Minibinder variants against a Bacillaceae DUF2524 protein

The target is a DUF2524 domain-containing protein from Bacillaceae. Its sequence, which may cover just one domain, is: MAERTHLEHFLEKAETTLEEAQKTFDDSQRVQEGDYGEYIQAQRNLQELNDELGTLMHAATPEQRDQLYRTQIQVNQLQNHFILKR

The binder is a 68-residue helical minibinder, and the series starts from this sequence: SPEVVRQATKLRDRLRRYAKKVSKDDAKVLNRAINKIEKVLREGDLDKTQSALDSSANDLTDIQLRLQ

Computed backbone of the complex, before any changes:
Amino acid sequence: MAERTHLEHFLEKAETTLEEAQKTFDDSQRVQEGDYGEYIQAQRNLQELNDELGTLMHAATPEQRDQLYRTQIQVNQLQNHFILKR
Amino acid sequence: SPEVVRQATKLRDRLRRYAKKVSKDDAKVLNRAINKIEKVLREGDLDKTQSALDSSANDLTDIQLRLQ
Repeated sequence: MAERTHLEHFLEKAETTLEEAQKTFDDSQRVQEGDYGEYIQAQRNLQELNDELGTLMHAATPEQRDQLYRTQIQVNQLQNHFILKR
Repeated sequence: SPEVVRQATKLRDRLRRYAKKVSKDDAKVLNRAINKIEKVLREGDLDKTQSALDSSANDLTDIQLRLQ
């Protein structure tokens, strides 16, 4: 069972990370590439979220799993964009 | 949905390119992912296709990050 405060902290971190990674991806879509190091760091941050999601899903109650599922979809979708660009 | 199929096809093509330039052990992982994606695309099950896409993307991400 995931502790409620830990879940809330993770969801806030995920929201911030997703927003920053989306901006980084959008910047990389320009003819001139964006900061390559920033792109790799964003990809790493998404992978870390995905790993943490796996751990939290394993311990989650059904209600907690529903909240995490929406985040998981967002992380996976954005991660797919990053790997297909490289 | 057509978007999931398009992304899965693109990922399969990307996996094929990486499989040619990674270690033998990593290539085995990528080839299994390619076979899984091809199977779910033939079956047309969108949920299985999404699942295979997500699993295979995770495998490729790990490899891309190690190549840095």

The site on the target spans two helical stretches and the end of the chain. One stretch supplies Y36, I40, Q43, R44, Q47, N50 and D51, and the other N76, Q79, N80, H81, I83 and L84, with K85 and R86 following in a loop. All structures and all changes in binding described here are predictions, not measurements.

At the start, binder helix 1 meets the end of the target chain through K10, L11, R14 and Y18. Helix 3 covers most of the remaining site with D54, N58, L60, T61, Q64 and L65, and the terminal Q68 reaches target Y36 and I40. Each step is compared with the baseline, the best design up to that point.

Step 1 makes the substitution N58Q in helix 3, which is computed to be strongly unfavorable. Binder N58 hydrogen bonds to target N50, whereas the variant has no reliable predicted pose. Glutamine carries the same amide one carbon farther out, which may be a poor match in this version of the interface.

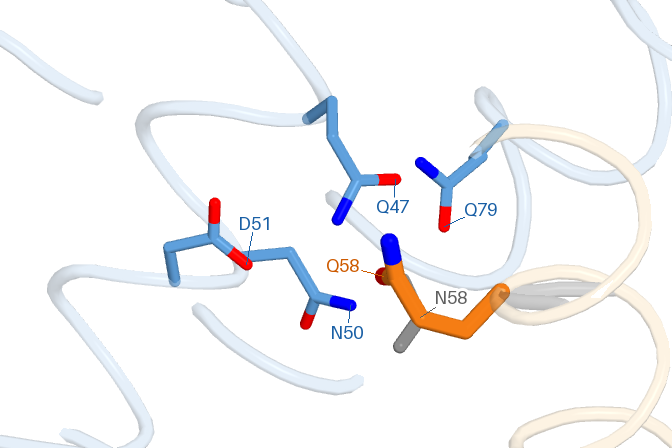
N58Q is overlaid on the baseline pose, with the old side chain in gray, the new one in orange and target Q47, N50, D51 and Q79 in blue. Here and below, any dashes link polar atoms that lie close in one sampled model; the text goes by what most predictions agree on, which may be fewer bonds.

Step 2 tries N58L at the same position, and the computed effect is unfavorable. The variant cannot be placed with confidence, but a leucine side chain cannot hydrogen bond to target N50 and probably suits this amide-rich patch poorly. N58 stays.

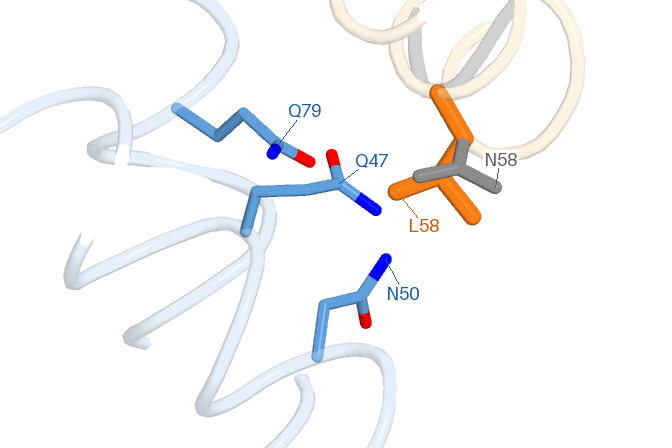
N58L is laid onto the baseline pose beside target Q47, N50 and Q79.

In step 3, K10H in helix 1 is computed to be unfavorable. Binder K10 rests against target L84. Histidine's contacts are uncertain, though its shorter, stiffer side chain may not follow the leucine surface as the flexible lysine does.

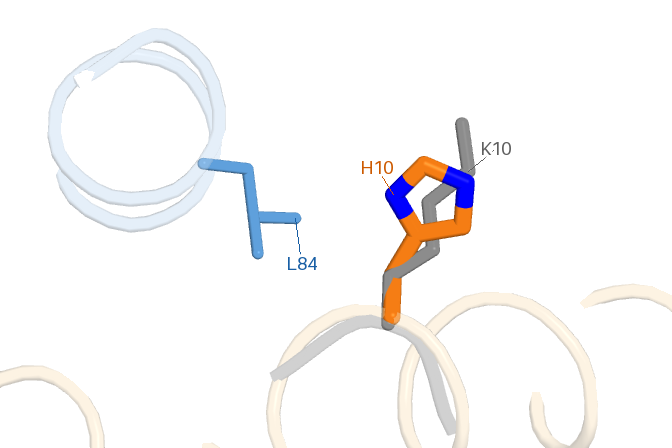
K10H is shown on the baseline pose next to target L84.

Step 4, R14D in helix 1, gives a strongly unfavorable prediction. Binder R14 hydrogen bonds to the backbone of target I83, L84 and R86 and lies against L84 and R86. No dependable pose emerges with aspartate, whose negative charge would plausibly be repelled by the backbone oxygens there.

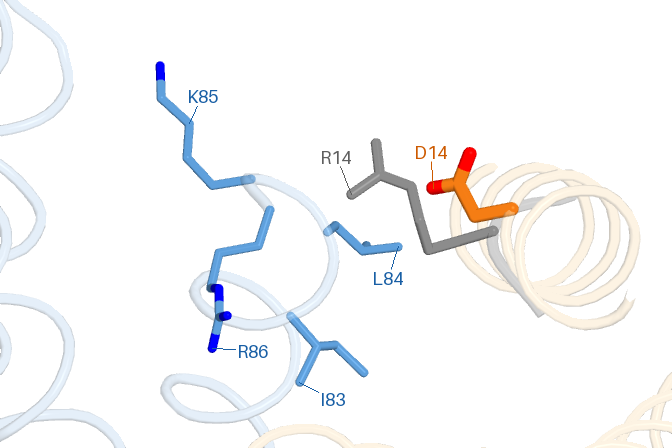
R14D is overlaid on the baseline pose with target I83, L84, K85 and R86.

Step 5 puts L53K into helix 3 and is computed to be unfavorable. Binder L53 only grazes target N80, and the variant's placement is uncertain, so the contacts do not explain the result. A charge in place of leucine might disturb the binder's own packing.

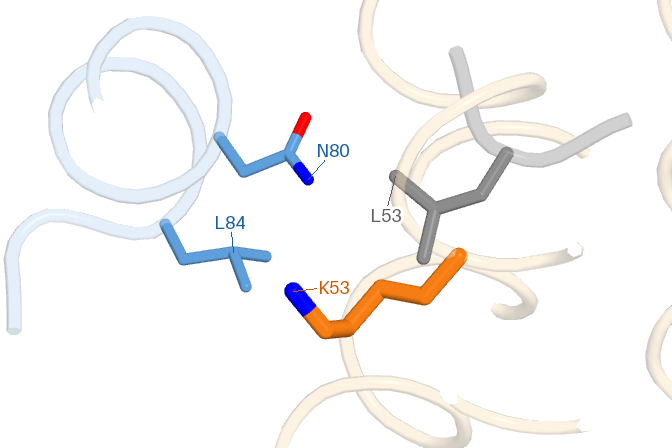
L53K is shown with target N80 and L84.

For step 6, Y18L in helix 1, the computed change is strongly unfavorable. Binder Y18 hydrogen bonds to the backbone of target R86. The variant has no trustworthy pose, but leucine is shorter and lacks a polar tip, so losing that bond is a likely cost.

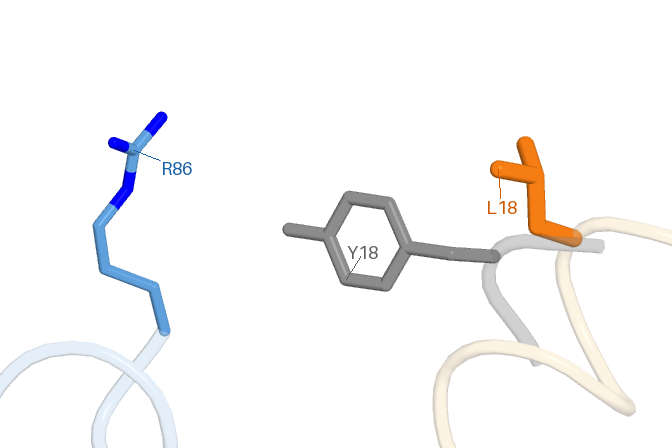
Y18L is laid onto the baseline pose beside target R86.

Step 7 combines R14Y and Q68I, and the pair is computed to be strongly unfavorable. It removes both the arginine that bonds to the backbone of target I83, L84 and R86 and the glutamine that bonds to Y36 and touches I40. With no reliable pose and two changes at once, neither can be singled out. The starting design remains the baseline.

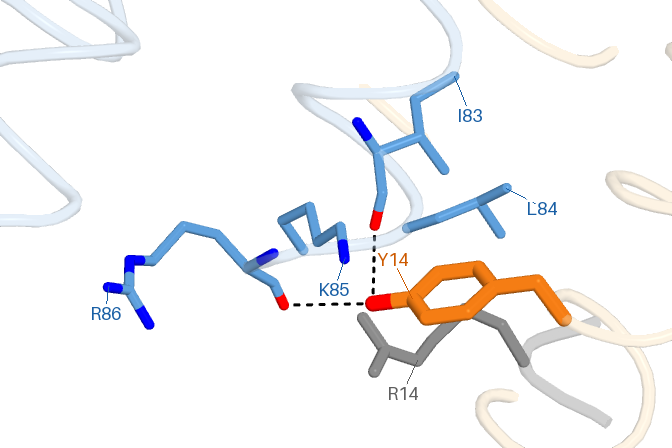
R14Y is shown with target I83, L84, K85 and R86.

Step 8 pairs D54Y with D62K in helix 3, a combination computed to be strongly favorable. Binder D54 touches and hydrogen bonds to target N76, while Y54 spreads over N50, Q72 and N76 and bonds to Q72. Binder D62 hardly reaches target Q47, while K62 lies against it. Broader contact may help, as may removing two negative charges from a helix that passes target D51, but the step does not separate the substitutions. Both are carried forward.

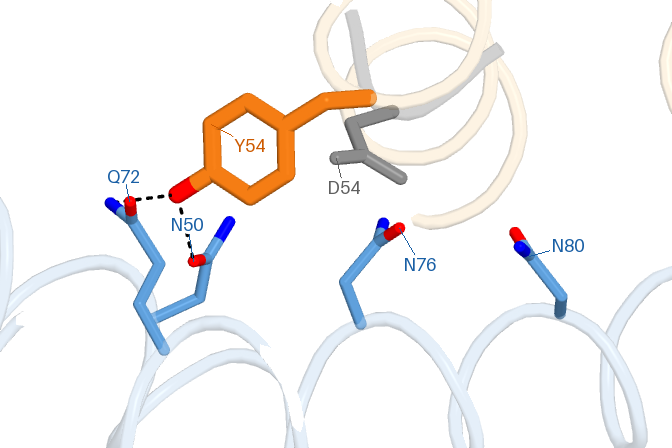
D54Y is shown among target N50, Q72, N76 and N80.

In step 9, A57H in helix 3 is computed to be strongly unfavorable. Binder A57 sits just within reach of target N76, N80 and I83. The variant cannot be placed reliably, and a reasonable inference is that the gap holds a methyl group but not a ring.

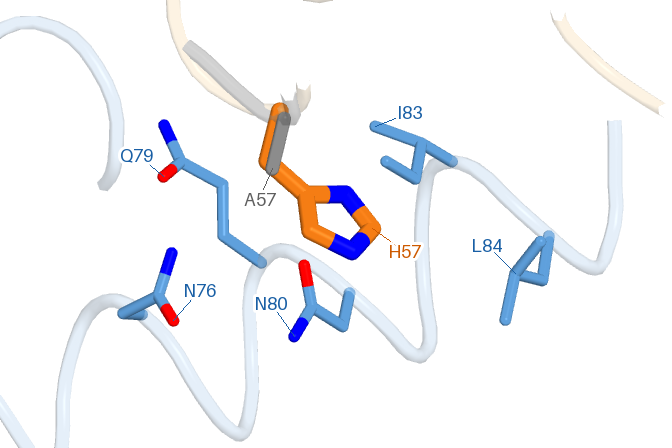
A57H is overlaid on the baseline pose with target N76, Q79, N80, I83 and L84.

Step 10, Y18R, is computed to be about neutral. Arginine keeps the hydrogen bond to the backbone of target R86 but loses tyrosine's packing on that residue. Among other shifts, the backbone of binder L53 gains a bond to target N80, and binder N58 loses its bond to N50. Taken with Y18L, this suggests that a long hydrogen bond donor matters more here than a ring. Y18 is retained.

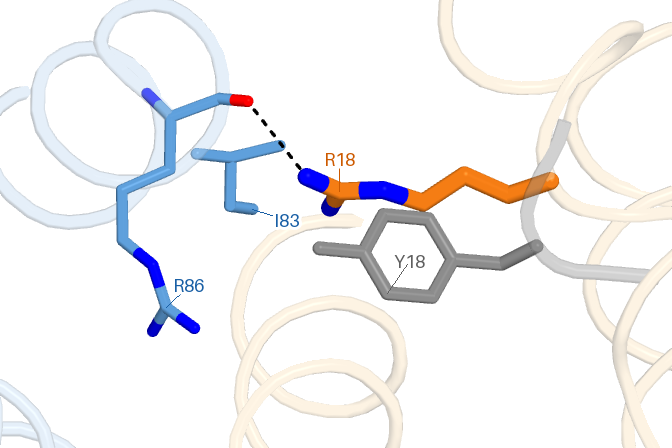
Y18R is shown with target I83 and R86.

Step 11 introduces K10F, with an unfavorable computed result. Phenylalanine only brushes target L84, where lysine packs against it, and binder Y54 also loses its packing on target Q72. Extra hydrophobicity seems of little use if the ring cannot settle on the leucine.

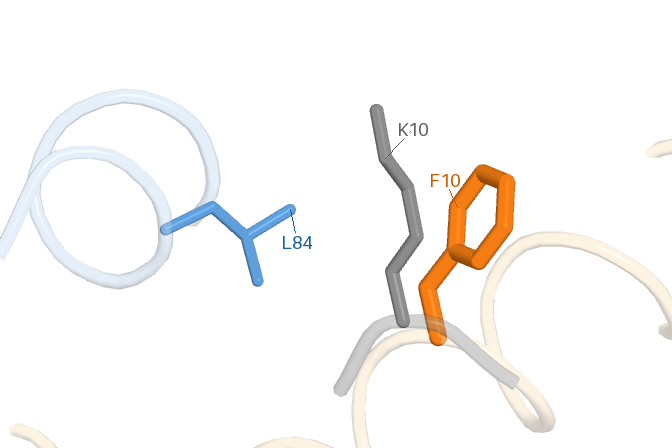
K10F is shown beside target L84.

With K62Q in step 12, predicted binding is essentially unchanged. Glutamine makes only faint contact with target Q47, and binder Q68 lets go of target Y36 and I40. Neither those contacts nor the positive charge at position 62 appears essential. The baseline keeps K62.

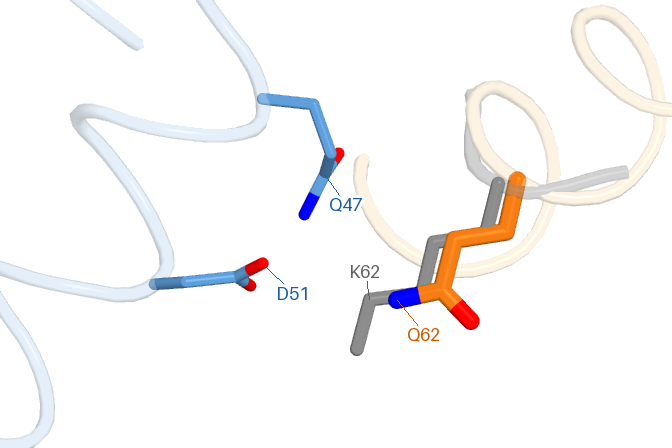
K62Q is shown with target Q47 and D51.

Step 13 applies N58Q to the baseline carrying Y54 and K62, and here it is computed to be favorable. Binder N58 touches and bonds to target N50, whereas Q58 bonds to Q47 and packs against both residues. Packing of binder L11 on target I83 and of binder Y54 on Q72 is lost. The contrast with step 1 suggests that the neighbors one helical turn to either side determine whether the longer amide is useful. Q58 joins the baseline.

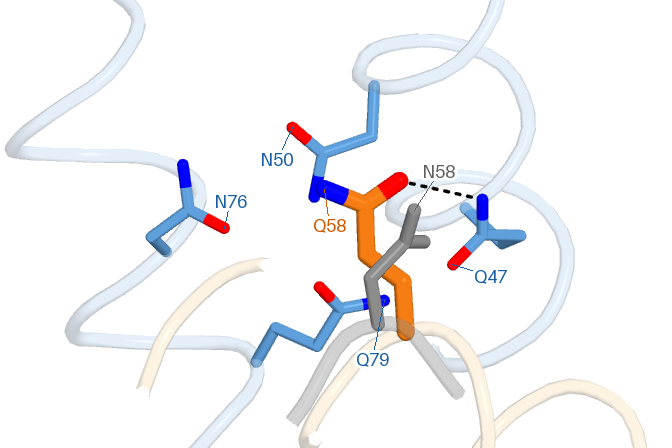
N58Q is shown with target Q47, N50, N76 and Q79.

Step 14 makes Q64L in helix 3, and the computed effect is favorable. Binder Q64 hydrogen bonds to target Q43, to the I83 backbone and, through its own backbone, to R86, and it packs against I83 and R86. Leucine keeps only the R86 packing. Elsewhere, binder Q7 and L11 gain contact with target L84, and binder R14 with R86, while binder Y18 loses its bond to R86 and T61 its contacts with target Q47 and Q79. Closer seating of helix 1, and one less polar group to strip of water, may outweigh the lost bonds. L64 is carried forward.

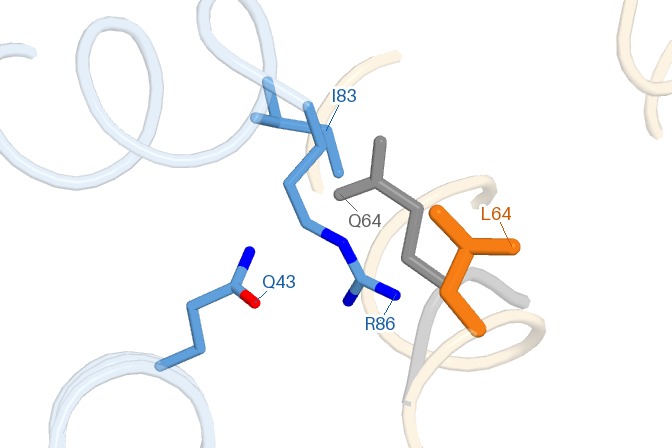
Q64L is shown with target Q43, I83 and R86.

Together, K10W and L64A in step 15 are computed to be strongly unfavorable. In the baseline, K10 contacts target L84 and L64 contacts target R86; the variant has no dependable pose. Tryptophan may crowd its site and alanine may leave a gap, but their shares cannot be told apart. Neither is kept.

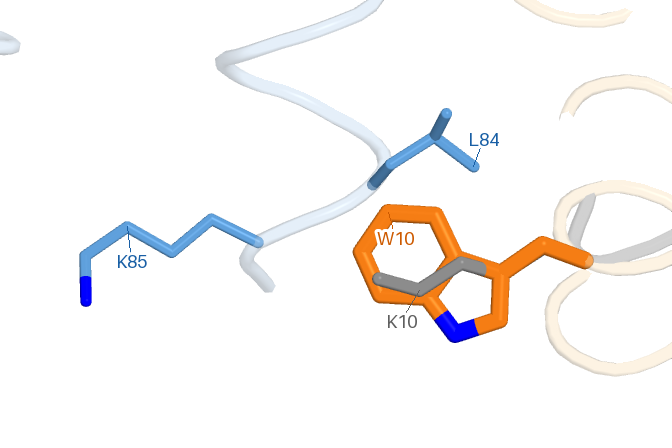
K10W is laid onto the baseline pose beside target L84 and K85.

Step 16, Y54N, is computed to be favorable. In this baseline, binder Y54 lies against target N76 and N80. Asparagine keeps the N76 contact and hydrogen bonds to N80, while binder R14 gains a bond to the target I83 backbone and L64 loses contact with R86. A compact, neutral amide appears to match the target's asparagines better than a large ring. N54 enters the baseline.

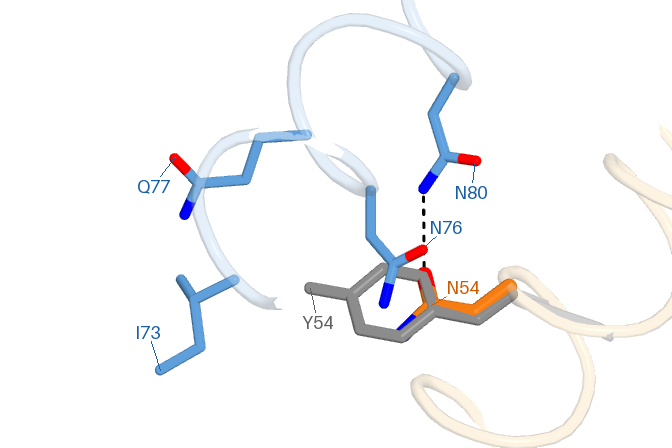
Y54N is shown among target I73, N76, Q77 and N80.

The prediction for step 17, L11V in helix 1, is unfavorable. Both side chains touch target L84, so the contacts offer no explanation. Valine's shorter reach or lower helix propensity could be responsible, and L11 stays.

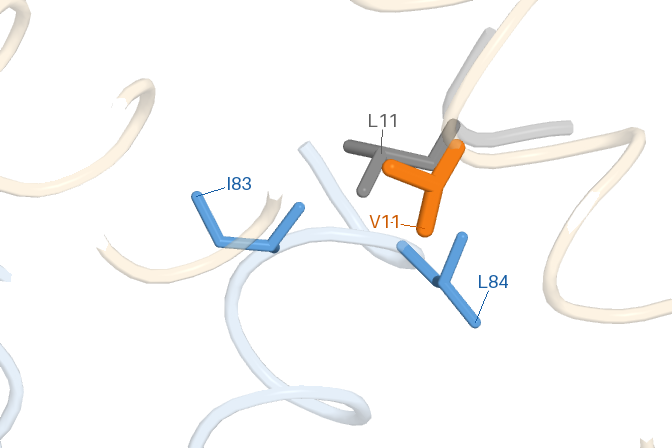
L11V is shown with target I83 and L84.

In step 18, R14A is computed to make little difference. Alanine has no lasting target contact, giving up arginine's bonds to the backbone of target I83 and R86 and its packing on L84, while binder L64 regains contact with R86. Arginine thus seems dispensable in this baseline, and the R14D penalty may reflect the negative charge or the different background. R14 is retained.

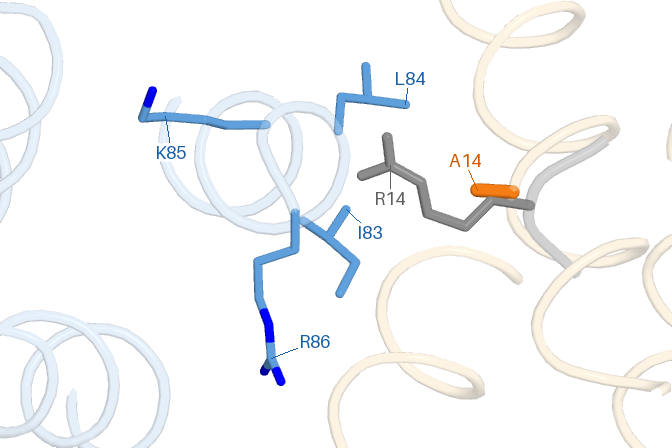
R14A is shown with target I83, L84, K85 and R86.

Step 19 makes Q58R, which is computed to be unfavorable. Arginine still rests on target N50 but loses both the hydrogen bond and the packing that glutamine has with Q47, which probably accounts for the decline. Q58 stays.

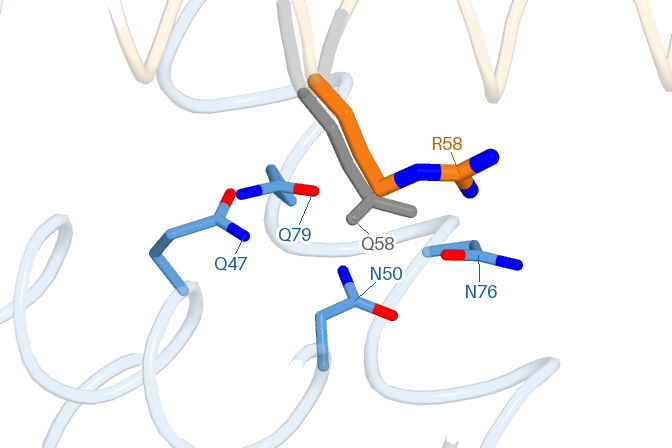
Q58R is shown with target Q47, N50, N76 and Q79.

The best design overall is the one from step 16: SPEVVRQATKLRDRLRRYAKKVSKDDAKVLNRAINKIEKVLREGDLDKTQSALNSSAQDLTKILLRLQ

It differs from the start by D54N, N58Q, D62K and Q64L. Its binding is computed to be far more favorable than that of the starting design, and its interface is predicted with confidence.

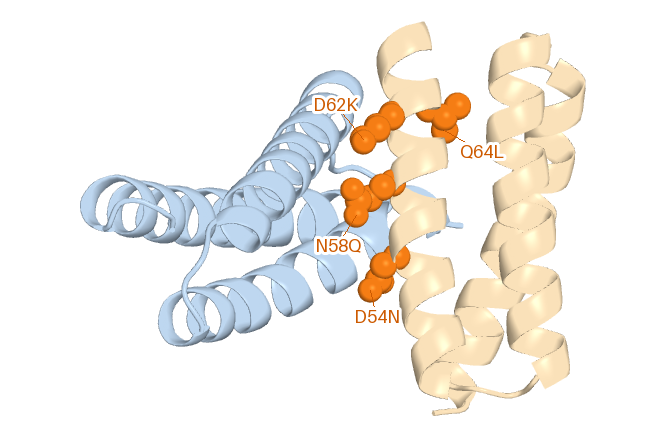
The final complex is shown with the target in pale blue, the binder in pale orange and the side chains that differ from the start as orange spheres.

Against this target, the predictions favor nonpolar contact around I83 and L84 and neutral amides facing the polar middle of the site. Binder Q7, K10, L11 and R14 surround target L84, with K10 also bonding to its backbone, and binder L60 covers I83. Lysine is preferred to histidine or phenylalanine at position 10, and leucine to valine at 11. On helix 3, the favored residues are asparagine at 54 for target N76 and N80, leucine at 53 and 64, and glutamine at 58 for target Q47 and N50, the last only once the aspartates at 54 and 62 are replaced. Binder K62 touches target Q47 and forms a salt bridge with D51, although glutamine does about as well where tried. Binder L65 on target Q43 and R44, and Q68 on target Y36 and I40, complete the interface.

The predictions argue against aspartate at binder position 14, lysine at 53, a bulky residue such as histidine at 57, and leucine or arginine at 58. At 18 they favor a long donor, tyrosine or arginine, over leucine. Each preference is tied to the background in which it appears, and extra hydrogen bonds alone do not ensure better predicted binding.